The starting design is an antibody Fv modelled against the probable endoribonuclease HigB1 of Mycobacterium tuberculosis. It sits across a target helix and the loops beside it. All structures here are predicted, and every binding outcome is computed from their interfaces rather than measured.

Target sequence: MPPPDPAAMGTWKFFRASVDGRPVFKKEFDKLPDQARAALIVLMQRYLVGDLAAGSIKPIRGDILELRWHEANNHFRVLFFRWGQHPVALTAFYKNQQKTPKTKIETALDRQKIWKRAFGDTPPI

Starting design: VH: QVQLVQSGAEVKKPGASVKVSCKASGYTFTDYLINWMRQAPGQGLEWMGWILPKKGRTKYADKFQGRVTFTLDTSISTAYMELSRLRSDDTAVYYCARGDLKTSIELDYWGQGTLVTVSS VL: DVVMTQSPLSLPVTLGQPASISCRSSQSLDSFPIEFFLHWYLQKPGQSPQLLIYKVSNRFSGVPDRFSGSGSGTDFTLKISRVEAEDVGVYYCMQNLNGISTFGQGTKLEIK

The predicted pose of the binder on its target:
Amino acid sequence: MPPPDPAAMGTWKFFRASVDGRPVFKKEFDKLPDQARAALIVLMQRYLVGDLAAGSIKPIRGDILELRWHEANNHFRVLFFRWGQHPVALTAFYKNQQKTPKTKIETALDRQKIWKRAFGDTPPI
Amino acid sequence: QVQLVQSGAEVKKPGASVKVSCKASGYTFTDYLINWMRQAPGQGLEWMGWILPKKGRTKYADKFQGRVTFTLDTSISTAYMELSRLRSDDTAVYYCARGDLKTSIELDYWGQGTLVTVSS
Amino acid sequence: DVVMTQSPLSLPVTLGQPASISCRSSQSLDSFPIEFFLHWYLQKPGQSPQLLIYKVSNRFSGVPDRFSGSGSGTDFTLKISRVEAEDVGVYYCMQNLNGISTFGQGTKLEIK
């Protein structure tokens, strides 16, 4: 008898406004410097396997979570939400301050609504 | 020096189970994934899944879900892979390998392999 | 699931000549940041696999500089500038996006 899997691991999804929509998140993410992209990708992988250090993720507002990395004074962020077992990356950006700008939070909330409208409130079974 | 040392070869009958051990040394055992692979004679490498020793979390490849179990004994830095309801096509060399998500270097050190032969 | 397809599967090479091995993914990896999840391994006869190249183009410690990796999108290449006798074995590409690993079928390199 197989042991139950205590947590089904999802896969990262990346924001677009519709099934055939433009890869909005990918375009934002690809504008980040190489070292920031590399570091955030490692954190995304560690998120899936459940091996993130404290402080790598911060709740922001509602269901929105922030994946965090910095080098010196340069702060790099991915805002995402959990869509069932799947993290959905909504926006990626640079900031030169610790606090997440209101406009980025509002963008993430709007994109979450757009995602749910296009793909459903929960992933298909 | 990083080393992964596996248990010795096994001969099993169909329907039985096998448990292969992988003892790690030369690094902090709980900081790295342990992946399991197998290789049937004359065939390529096939990934079976991983275990994260820090938290005991596992991922099993779909093909093996329900037949494979990964466990640990962190006190002796050892990972185990148990495969049940063995069939003749489970005859293979089974490997463990270390994965480091912090540096994005995957499967950097491998065990020596354990031959499991399943025959009637 | 991502399928990795290698070519050629058998590669006889004359000593001192270059060799090239191709690895292609079944998904467009442009929607994923593949450069962090594509790796190459060598399994010499009678040995365990060993890491050669990680993250498309980075040589692992101790790997000679005659080995190089490149690629993007769905197409990746391992090159050996001058094949030596010790390079004989089976070469595998592997991807591990989303914590799920898949290997290519392997390319057996032999000295001709």
């Amino acid at each position: 008898m197989p042991p139950p899997d205590p947590a089904a691991m999802g896969t990262w999804k990346f924001f677009r406004a519709s099934v055939d929509g433009r890869p909005v998140f990918k375009k934002e993410f690809d504008k980040l410097p190489d070292q920031a992209r590399a570091a955030l990708i490692v954190l995304m992988q560690r998120y899936l396997v459940g091996d993130l250090a404290a402080g790598s993720i911060k709740p922001i507002r509602g269901d929105i979570l922030e994946l965090r990395w910095h080098e010196a004074n340069n702060h790099f962020r991915v805002l995402f939400f959990r869509w069932g077992q799947h993290p959905v990356a909504l926006t990626a950006f640079y900031k030169n301050q610790q606090k997440t700008p209101k406009t980025k939070i509002e963008t993430a909330l709007d994109r979450q609504k757009i995602w749910k409208r296009a793909f459903g409130d929960t992933p298909p079974i | 020096q990083v080393q992964l040392v596996q248990s010795g070869a096994e001969v099993k009958k169909p329907g039985a189970s096998v448990k292969v051990s992988c003892k790690a040394s030369g690094y902090t055992f709980t900081d790295y994934l342990i992946n399991w692979m197998r290789q049937a004679p004359g065939q390529g490498l096939e990934w079976m899944g991983w275990i994260l020793p820090k938290k005991g979390r596992t991922k099993y490849a779909d093909k093996f879900q329900g037949r494979v179990t990964f466990t640990l004994d962190t006190s002796i830095s050892t990972a185990y892979m148990e495969l049940s309801r063995l069939r003749s096509d489970d005859t293979a060399v089974y490997y463990c390998a270390r994965g480091d998500l912090k540096t994005s270097i995957e499967l950097d050190y491998w065990g020596q392999g354990t031959l499991v032969t399943v025959s009637s | 699931d991502v399928v990795m397809t290698q070519s050629p599967l058998s590669l006889p090479v004359t000593l001192g000549q270059p060799a090239s091995i191709s690895c292609r993914s079944s998904q467009s990896l442009d929607s994923f940041p593949i450069e962090f999840f594509l790796h190459w391994y060598l399994q010499k006869p009678g040995q365990s696999p060993q890491l050669l190249i990680y993250k498309v183009s980075n040589r692992f410690s101790g790997v000679p500089d005659r080995f190089s990796g490149s690629g993007s999108g769905t197409d990746f290449t391992l090159k050996i500038s001058r094949v030596e006798a010790e390079d004989v074995g089976v070469y595998y590409c592997m991807q591990n996006l989303n914590g799920i690993s898949t290997f290519g079928q392997g390319t057996k390199l032999e000295i001709k």

Binder residues carry H: (heavy chain) or L: (light chain), and target residues have no prefix. Numbering is sequential along each chain.

CDR-H2 covers one end of the site, where H:W50 lies against M9 and V49, H:K54 forms a salt bridge with D51, and H:K55 hydrogen-bonds to the G50 backbone. At the other end, CDR-L1 phenylalanines meet F14, A38, I41 and Q45. Between them, CDR-H3 touches Q45, R46 and V49, while CDR-L3 hydrogen-bonds to Q45 and the W12 backbone.

## Trial 1: CDR-H3 and CDR-L1

H:I105F/L:F36Y comes out ahead in the prediction and becomes the working design. H:I105 has no stable partner, whereas phenylalanine reaches Q45, R46 and V49 as H:L101 withdraws. L:Y36 keeps the contacts with A38 and I41 and adds a hydrogen bond to R37. A broad ring plausibly covers the helix better than isoleucine, but neither mutation is tested alone.

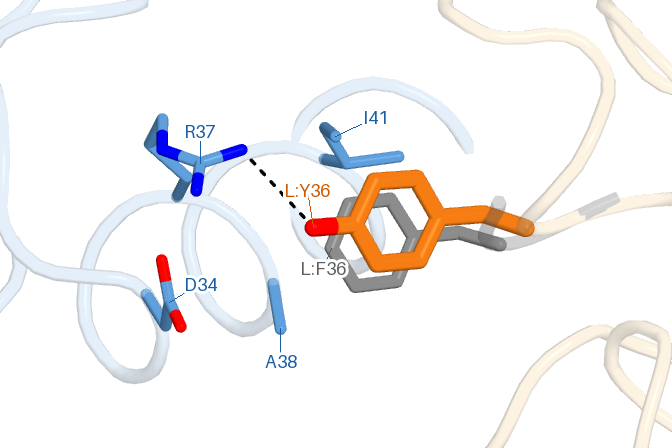
L:F36Y near D34, R37, A38 and I41, with the old side chain gray, the new one orange and target residues blue. Throughout, dashed lines are the polar contacts of just the one model drawn; the discussion ignores those that don't recur across predictions.

## Trial 2: CDR-H3, CDR-L1 and CDR-L3

With H:L101T/L:D30N/L:F32W/L:G99A, predicted affinity increases greatly, and all four are carried forward. H:T101 replaces a loosely engaged leucine and hydrogen-bonds to D51. The larger L:W32 keeps F14 and exchanges W12 and M44 for F25, F29 and I41. L:A99 settles against Q45 and bonds to it through the backbone, while L:N30 gives up a salt bridge to R16. The gain belongs to the set as a whole.

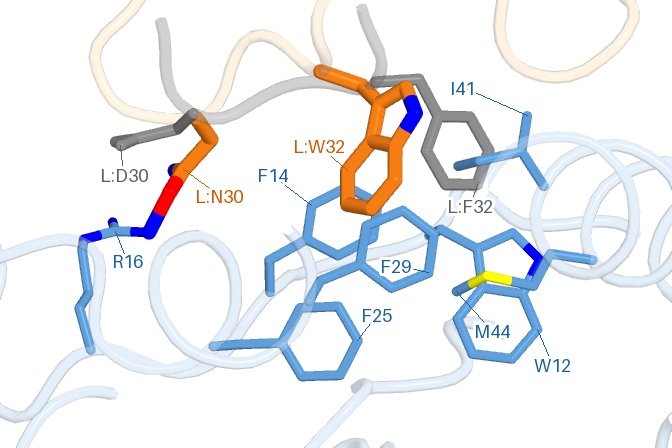
L:F32W and L:D30N with W12, F14, R16, F25, F29, I41 and M44.

## Trial 3: CDR-H2 and CDR-L3

H:R57Y/H:T58N/L:N98F/L:A99Y comes out far behind in the prediction and is dropped. L:F98 touches W12, F14 and L48 but cannot make asparagine's hydrogen bond to the W12 backbone. Bulky L:Y99 reaches the backbone of M9 and G10, H:Y57 moves from V49 to P3 and P6, and H:N58 stays peripheral. CDR-H2 also loses its hold on M9 and G50. The new contacts apparently fail to replace the old ones.

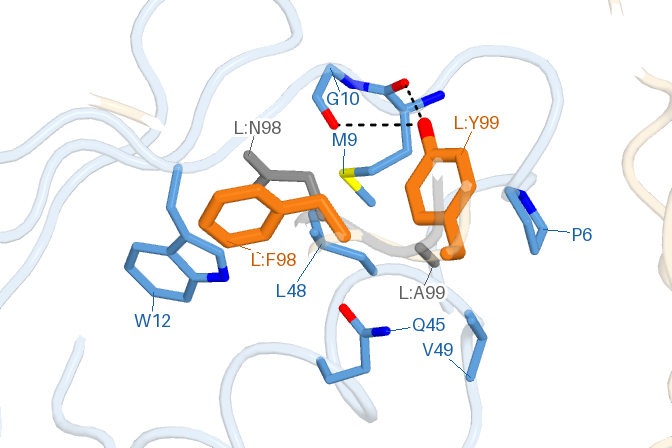
L:N98F and L:A99Y with M9, G10, W12, Q45, L48 and V49.

## Trial 4: CDR-L1

L:P33L increases predicted affinity and joins the working design. Proline makes no lasting contact, whereas leucine lies against both F14 and I41. Nearby, L:N30 gains F14 and L:W32 loses F25. This single mutation probably helps by covering a hydrophobic patch, although removing proline may also let the loop adjust.

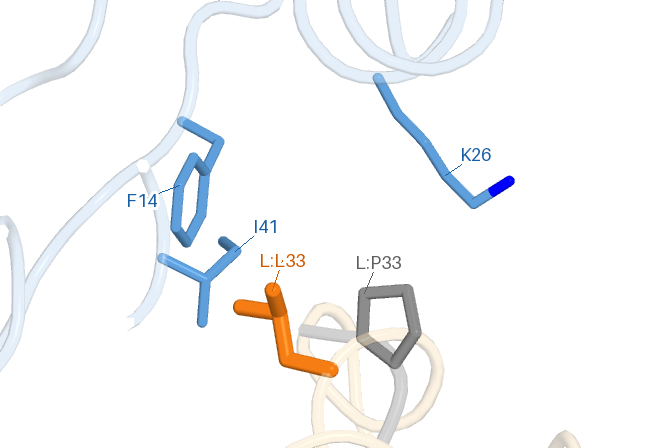
L:P33L with F14, K26 and I41.

## Trial 5: CDR-L1 and CDR-L3

L:Y36W/L:I100W leaves predicted affinity about the same and is not kept. L:W36 meets A38 and I41 just as tyrosine does, and L:W100 finds no regular partner where isoleucine grazed M9. The larger rings seem to add little useful surface.

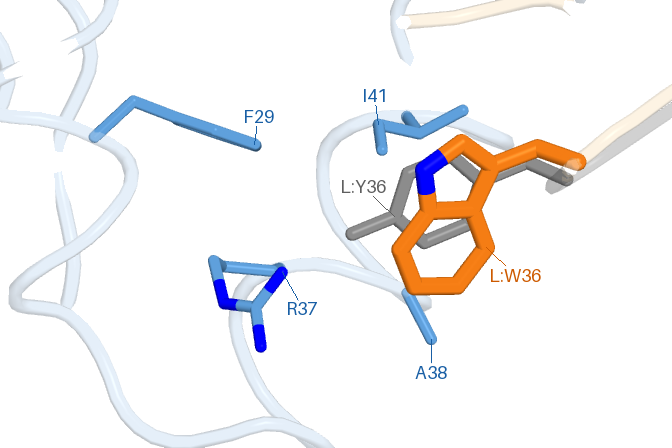
L:Y36W with F29, R37, A38 and I41.

## Trial 6: CDR-L3

With L:N98L, predicted affinity decreases sharply, so asparagine stays. Leucine preserves the contacts with T11 and L48 and the main-chain bond to Q45, but loses the hydrogen bond to the W12 backbone. L:N30 and L:A99 also loosen against F14 and Q45, respectively. Because the two side chains are similar in size, the missing amide is the likely cause: leucine may cover a polar backbone group without offering it a partner.

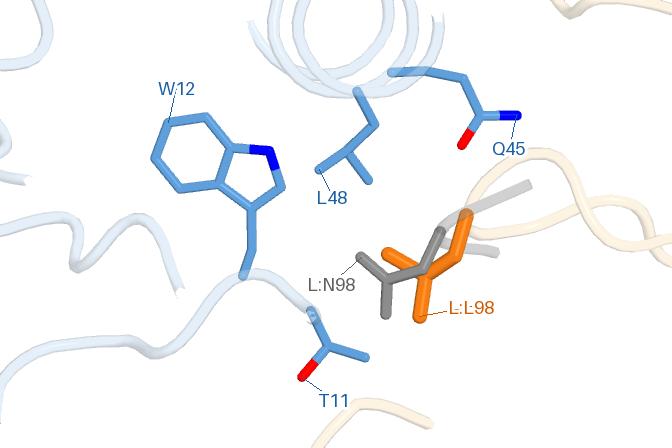
L:N98L with T11, W12, Q45 and L48.

## Trial 7: CDR-L1

L:N30P comes out level with the working design in the prediction and is set aside. Proline gives up the F14 contact, while CDR-H2 gains contacts with G50 and M9. The asparagine therefore appears dispensable.

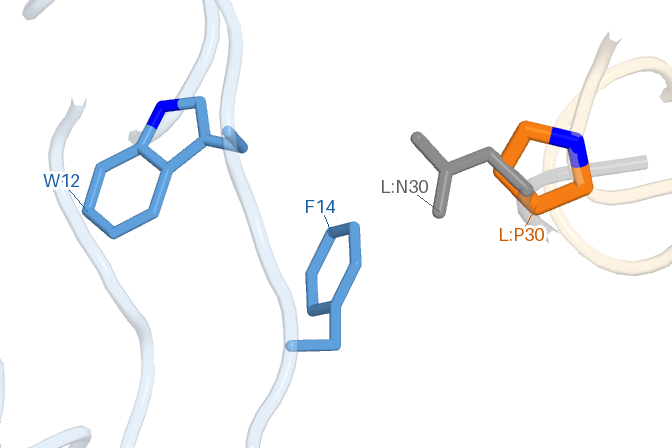
L:N30P with W12 and F14.

## Trial 8: CDR-H2, CDR-H3 and CDR-L1

H:K59M/H:T103W/L:L29S/L:N30Y hardly moves predicted affinity, and the working design stands. L:Y30 keeps F14 and adds hydrogen bonds to K13 and the W12 backbone, but L:A99 loses Q45. H:M59 touches M9 as lysine does, H:W103 only skims V42, and L:S29 leaves R16. Gains and losses may cancel.

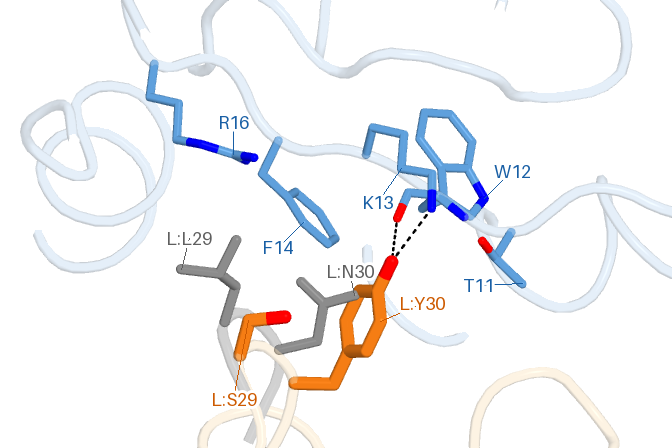
L:N30Y and L:L29S with T11, W12, K13, F14 and R16.

## Trial 9: CDR-H3, CDR-L1 and CDR-L3

H:T101E/H:F105H/L:W32Q/L:N98L falls far behind in the prediction and is discarded. The complex cannot be modelled reliably, so no new contacts explain the result. L:N98L is already costly alone. Placing an acid near D51 and making two aromatic positions more polar could add to that cost.

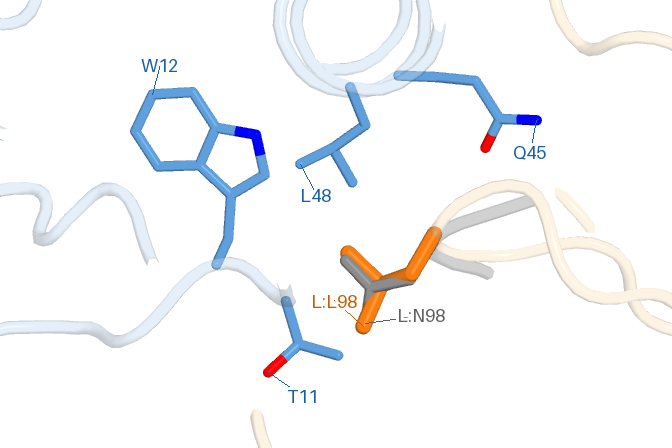
L:N98L shown with T11, W12, Q45 and L48.

## Trial 10: CDR-H3 and CDR-L1

After H:T101L/L:L29E/L:W32F/L:Y36F, predicted affinity is essentially unchanged, and the set is not adopted. H:L101 touches D51 without a hydrogen bond, while L:E29 forms salt bridges with K13 and R16. Both phenylalanines retain the partners of the rings they replace. Three positions return to their starting residues, which suggests that those identities matter little here or that the salt bridges compensate.

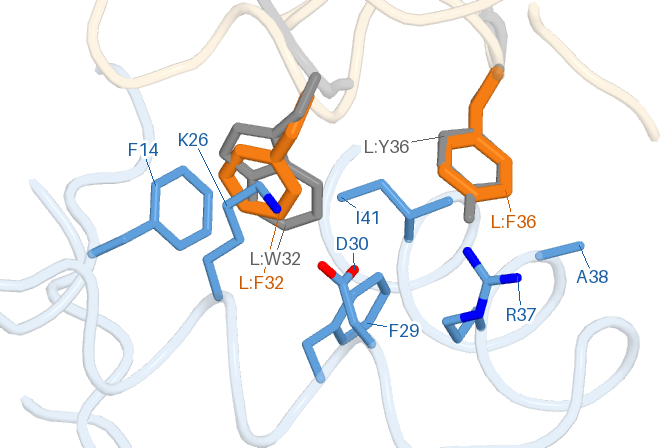
L:W32F and L:Y36F with F14, K26, F29, R37, A38 and I41.

## Trial 11: CDR-H2 and CDR-L3

H:W50L/L:N98I decreases predicted affinity steeply and is rejected. The smaller H:L50 no longer holds M9 or V49. L:I98 rests against T11, W12 and L48 but, like leucine and phenylalanine, lacks the bond to the W12 backbone. This fits a need for the amide and leaves the separate cost of removing tryptophan unknown.

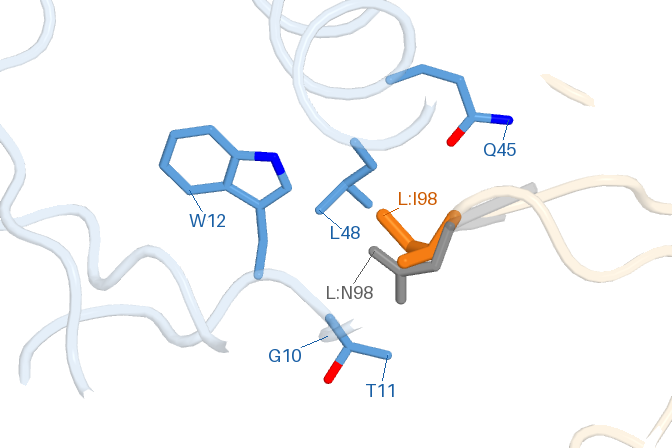
L:N98I with G10, T11, W12, Q45 and L48.

## Trial 12: CDR-H2, CDR-H3 and CDR-L3

H:K59Y/H:T101Y/L:N96Q/L:L97Q roughly ties in the prediction, leaving the working design in place. H:Y101 still hydrogen-bonds to D51 and also reaches R46, and H:Y59 keeps M9. L:Q96 preserves a bond to Q45 that runs through its backbone, while L:Q97 remains marginal. These conserved interactions probably explain the tolerance.

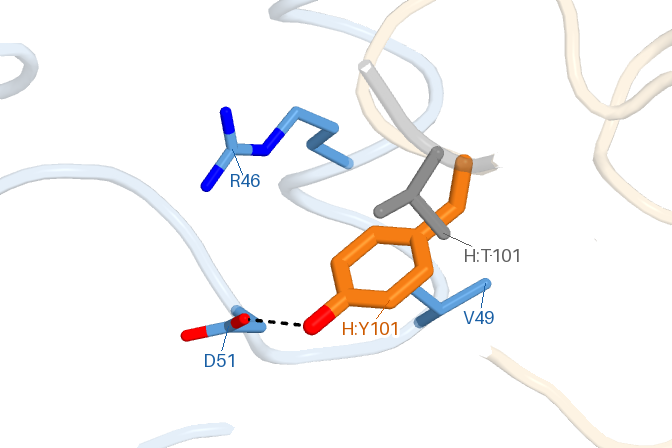
H:T101Y with R46, V49 and D51.

## Trial 13: CDR-H3

With H:T101F, predicted affinity holds steady, and threonine is retained. The ring lies against R46 and D51 in place of the hydrogen bond to D51, and L:A99 loses its bond to Q45. Surface contact can apparently stand in for the polar interaction at this position.

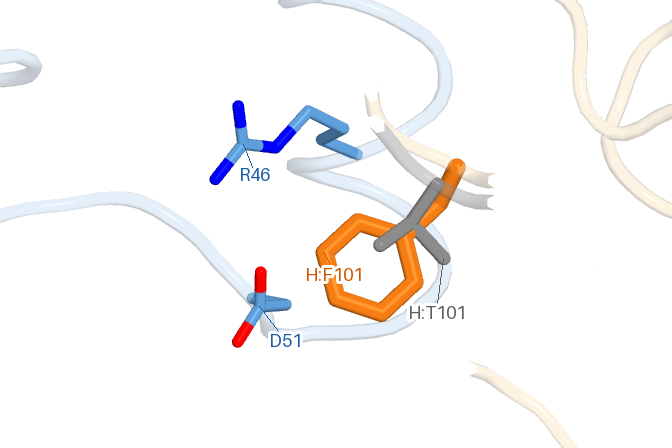
H:T101F with R46 and D51.

## Trial 14: CDR-H2 and CDR-L1

H:K54R/L:L29E/L:W32F/L:Y36F comes out neither ahead nor behind in the prediction and is not carried forward. Arginine conserves the salt bridge to D51, and L:E29 pairs with R16. L:F32 keeps K26 and F29 but loses F14, while L:F36 adds R37. As in trial 10, the extra charge pairing brings no net predicted gain alongside the smaller aromatics.

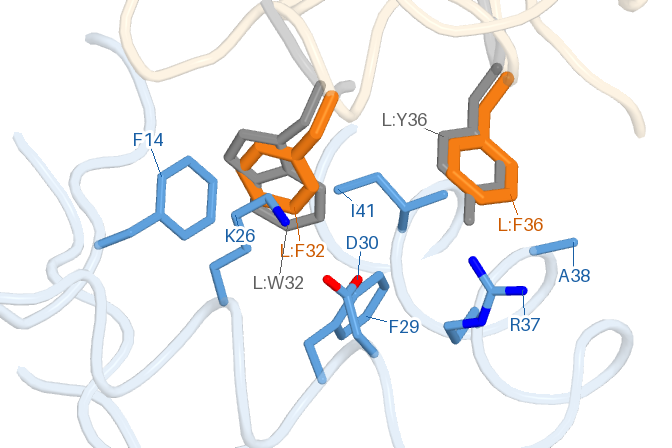
L:Y36F and L:W32F with F14, K26, F29, R37, A38 and I41.

## Trial 15: CDR-H2

H:R57I makes no appreciable difference to predicted affinity and is not kept. Arginine bonds to the L48 backbone and leans on V49, whereas isoleucine only brushes the target. The arginine's partners vary between models, which suggests that it is not a fixed anchor.

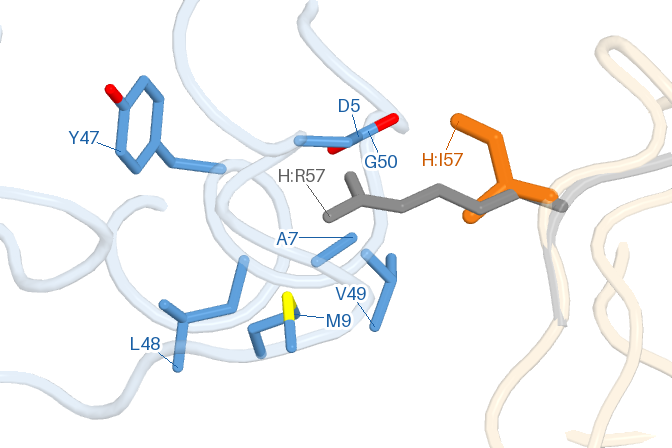
H:R57I with D5, A7, L48, V49 and G50.

## The final design and what the predictions favor

The working design from trial 4 is the best overall, far ahead of the start in the prediction and with a confidently modelled interface. It carries H:L101T/H:I105F/L:D30N/L:F32W/L:P33L/L:F36Y/L:G99A.

Final design: VH: QVQLVQSGAEVKKPGASVKVSCKASGYTFTDYLINWMRQAPGQGLEWMGWILPKKGRTKYADKFQGRVTFTLDTSISTAYMELSRLRSDDTAVYYCARGDTKTSFELDYWGQGTLVTVSS VL: DVVMTQSPLSLPVTLGQPASISCRSSQSLNSWLIEYFLHWYLQKPGQSPQLLIYKVSNRFSGVPDRFSGSGSGTDFTLKISRVEAEDVGVYYCMQNLNAISTFGQGTKLEIK

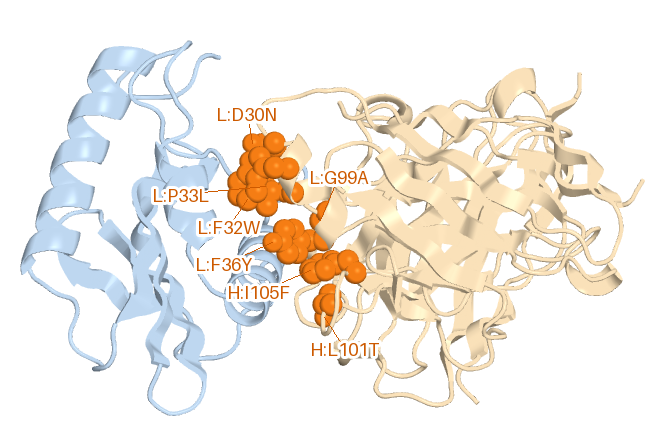
The final complex, with the target pale blue, the binder pale orange and side chains that differ from the start as orange spheres.

The predictions most clearly favor two features, each tested by a single mutation: the amide of L:N98 facing the W12 backbone, and the hydrophobic L:L33 against F14 and I41. Combined mutations also support H:F105 over Q45, R46 and V49, and the small L:A99 beside Q45. Aromatic rings suit the L:W32 and L:Y36 sites, with some freedom of ring type. In CDR-H2, the favored designs all keep H:W50 on M9 and V49 and a positive charge opposite D51, though neither is tested alone.

The H:R57, H:K59, H:T101 and L:N30 sites tolerate varied side chains, and added bulk or polar contacts at the rim bring no net predicted benefit. Above all, the predictions favor keeping nonpolar residues out of the L:N98 site, where every variant that gives up the hydrogen bond to the target backbone comes out far behind.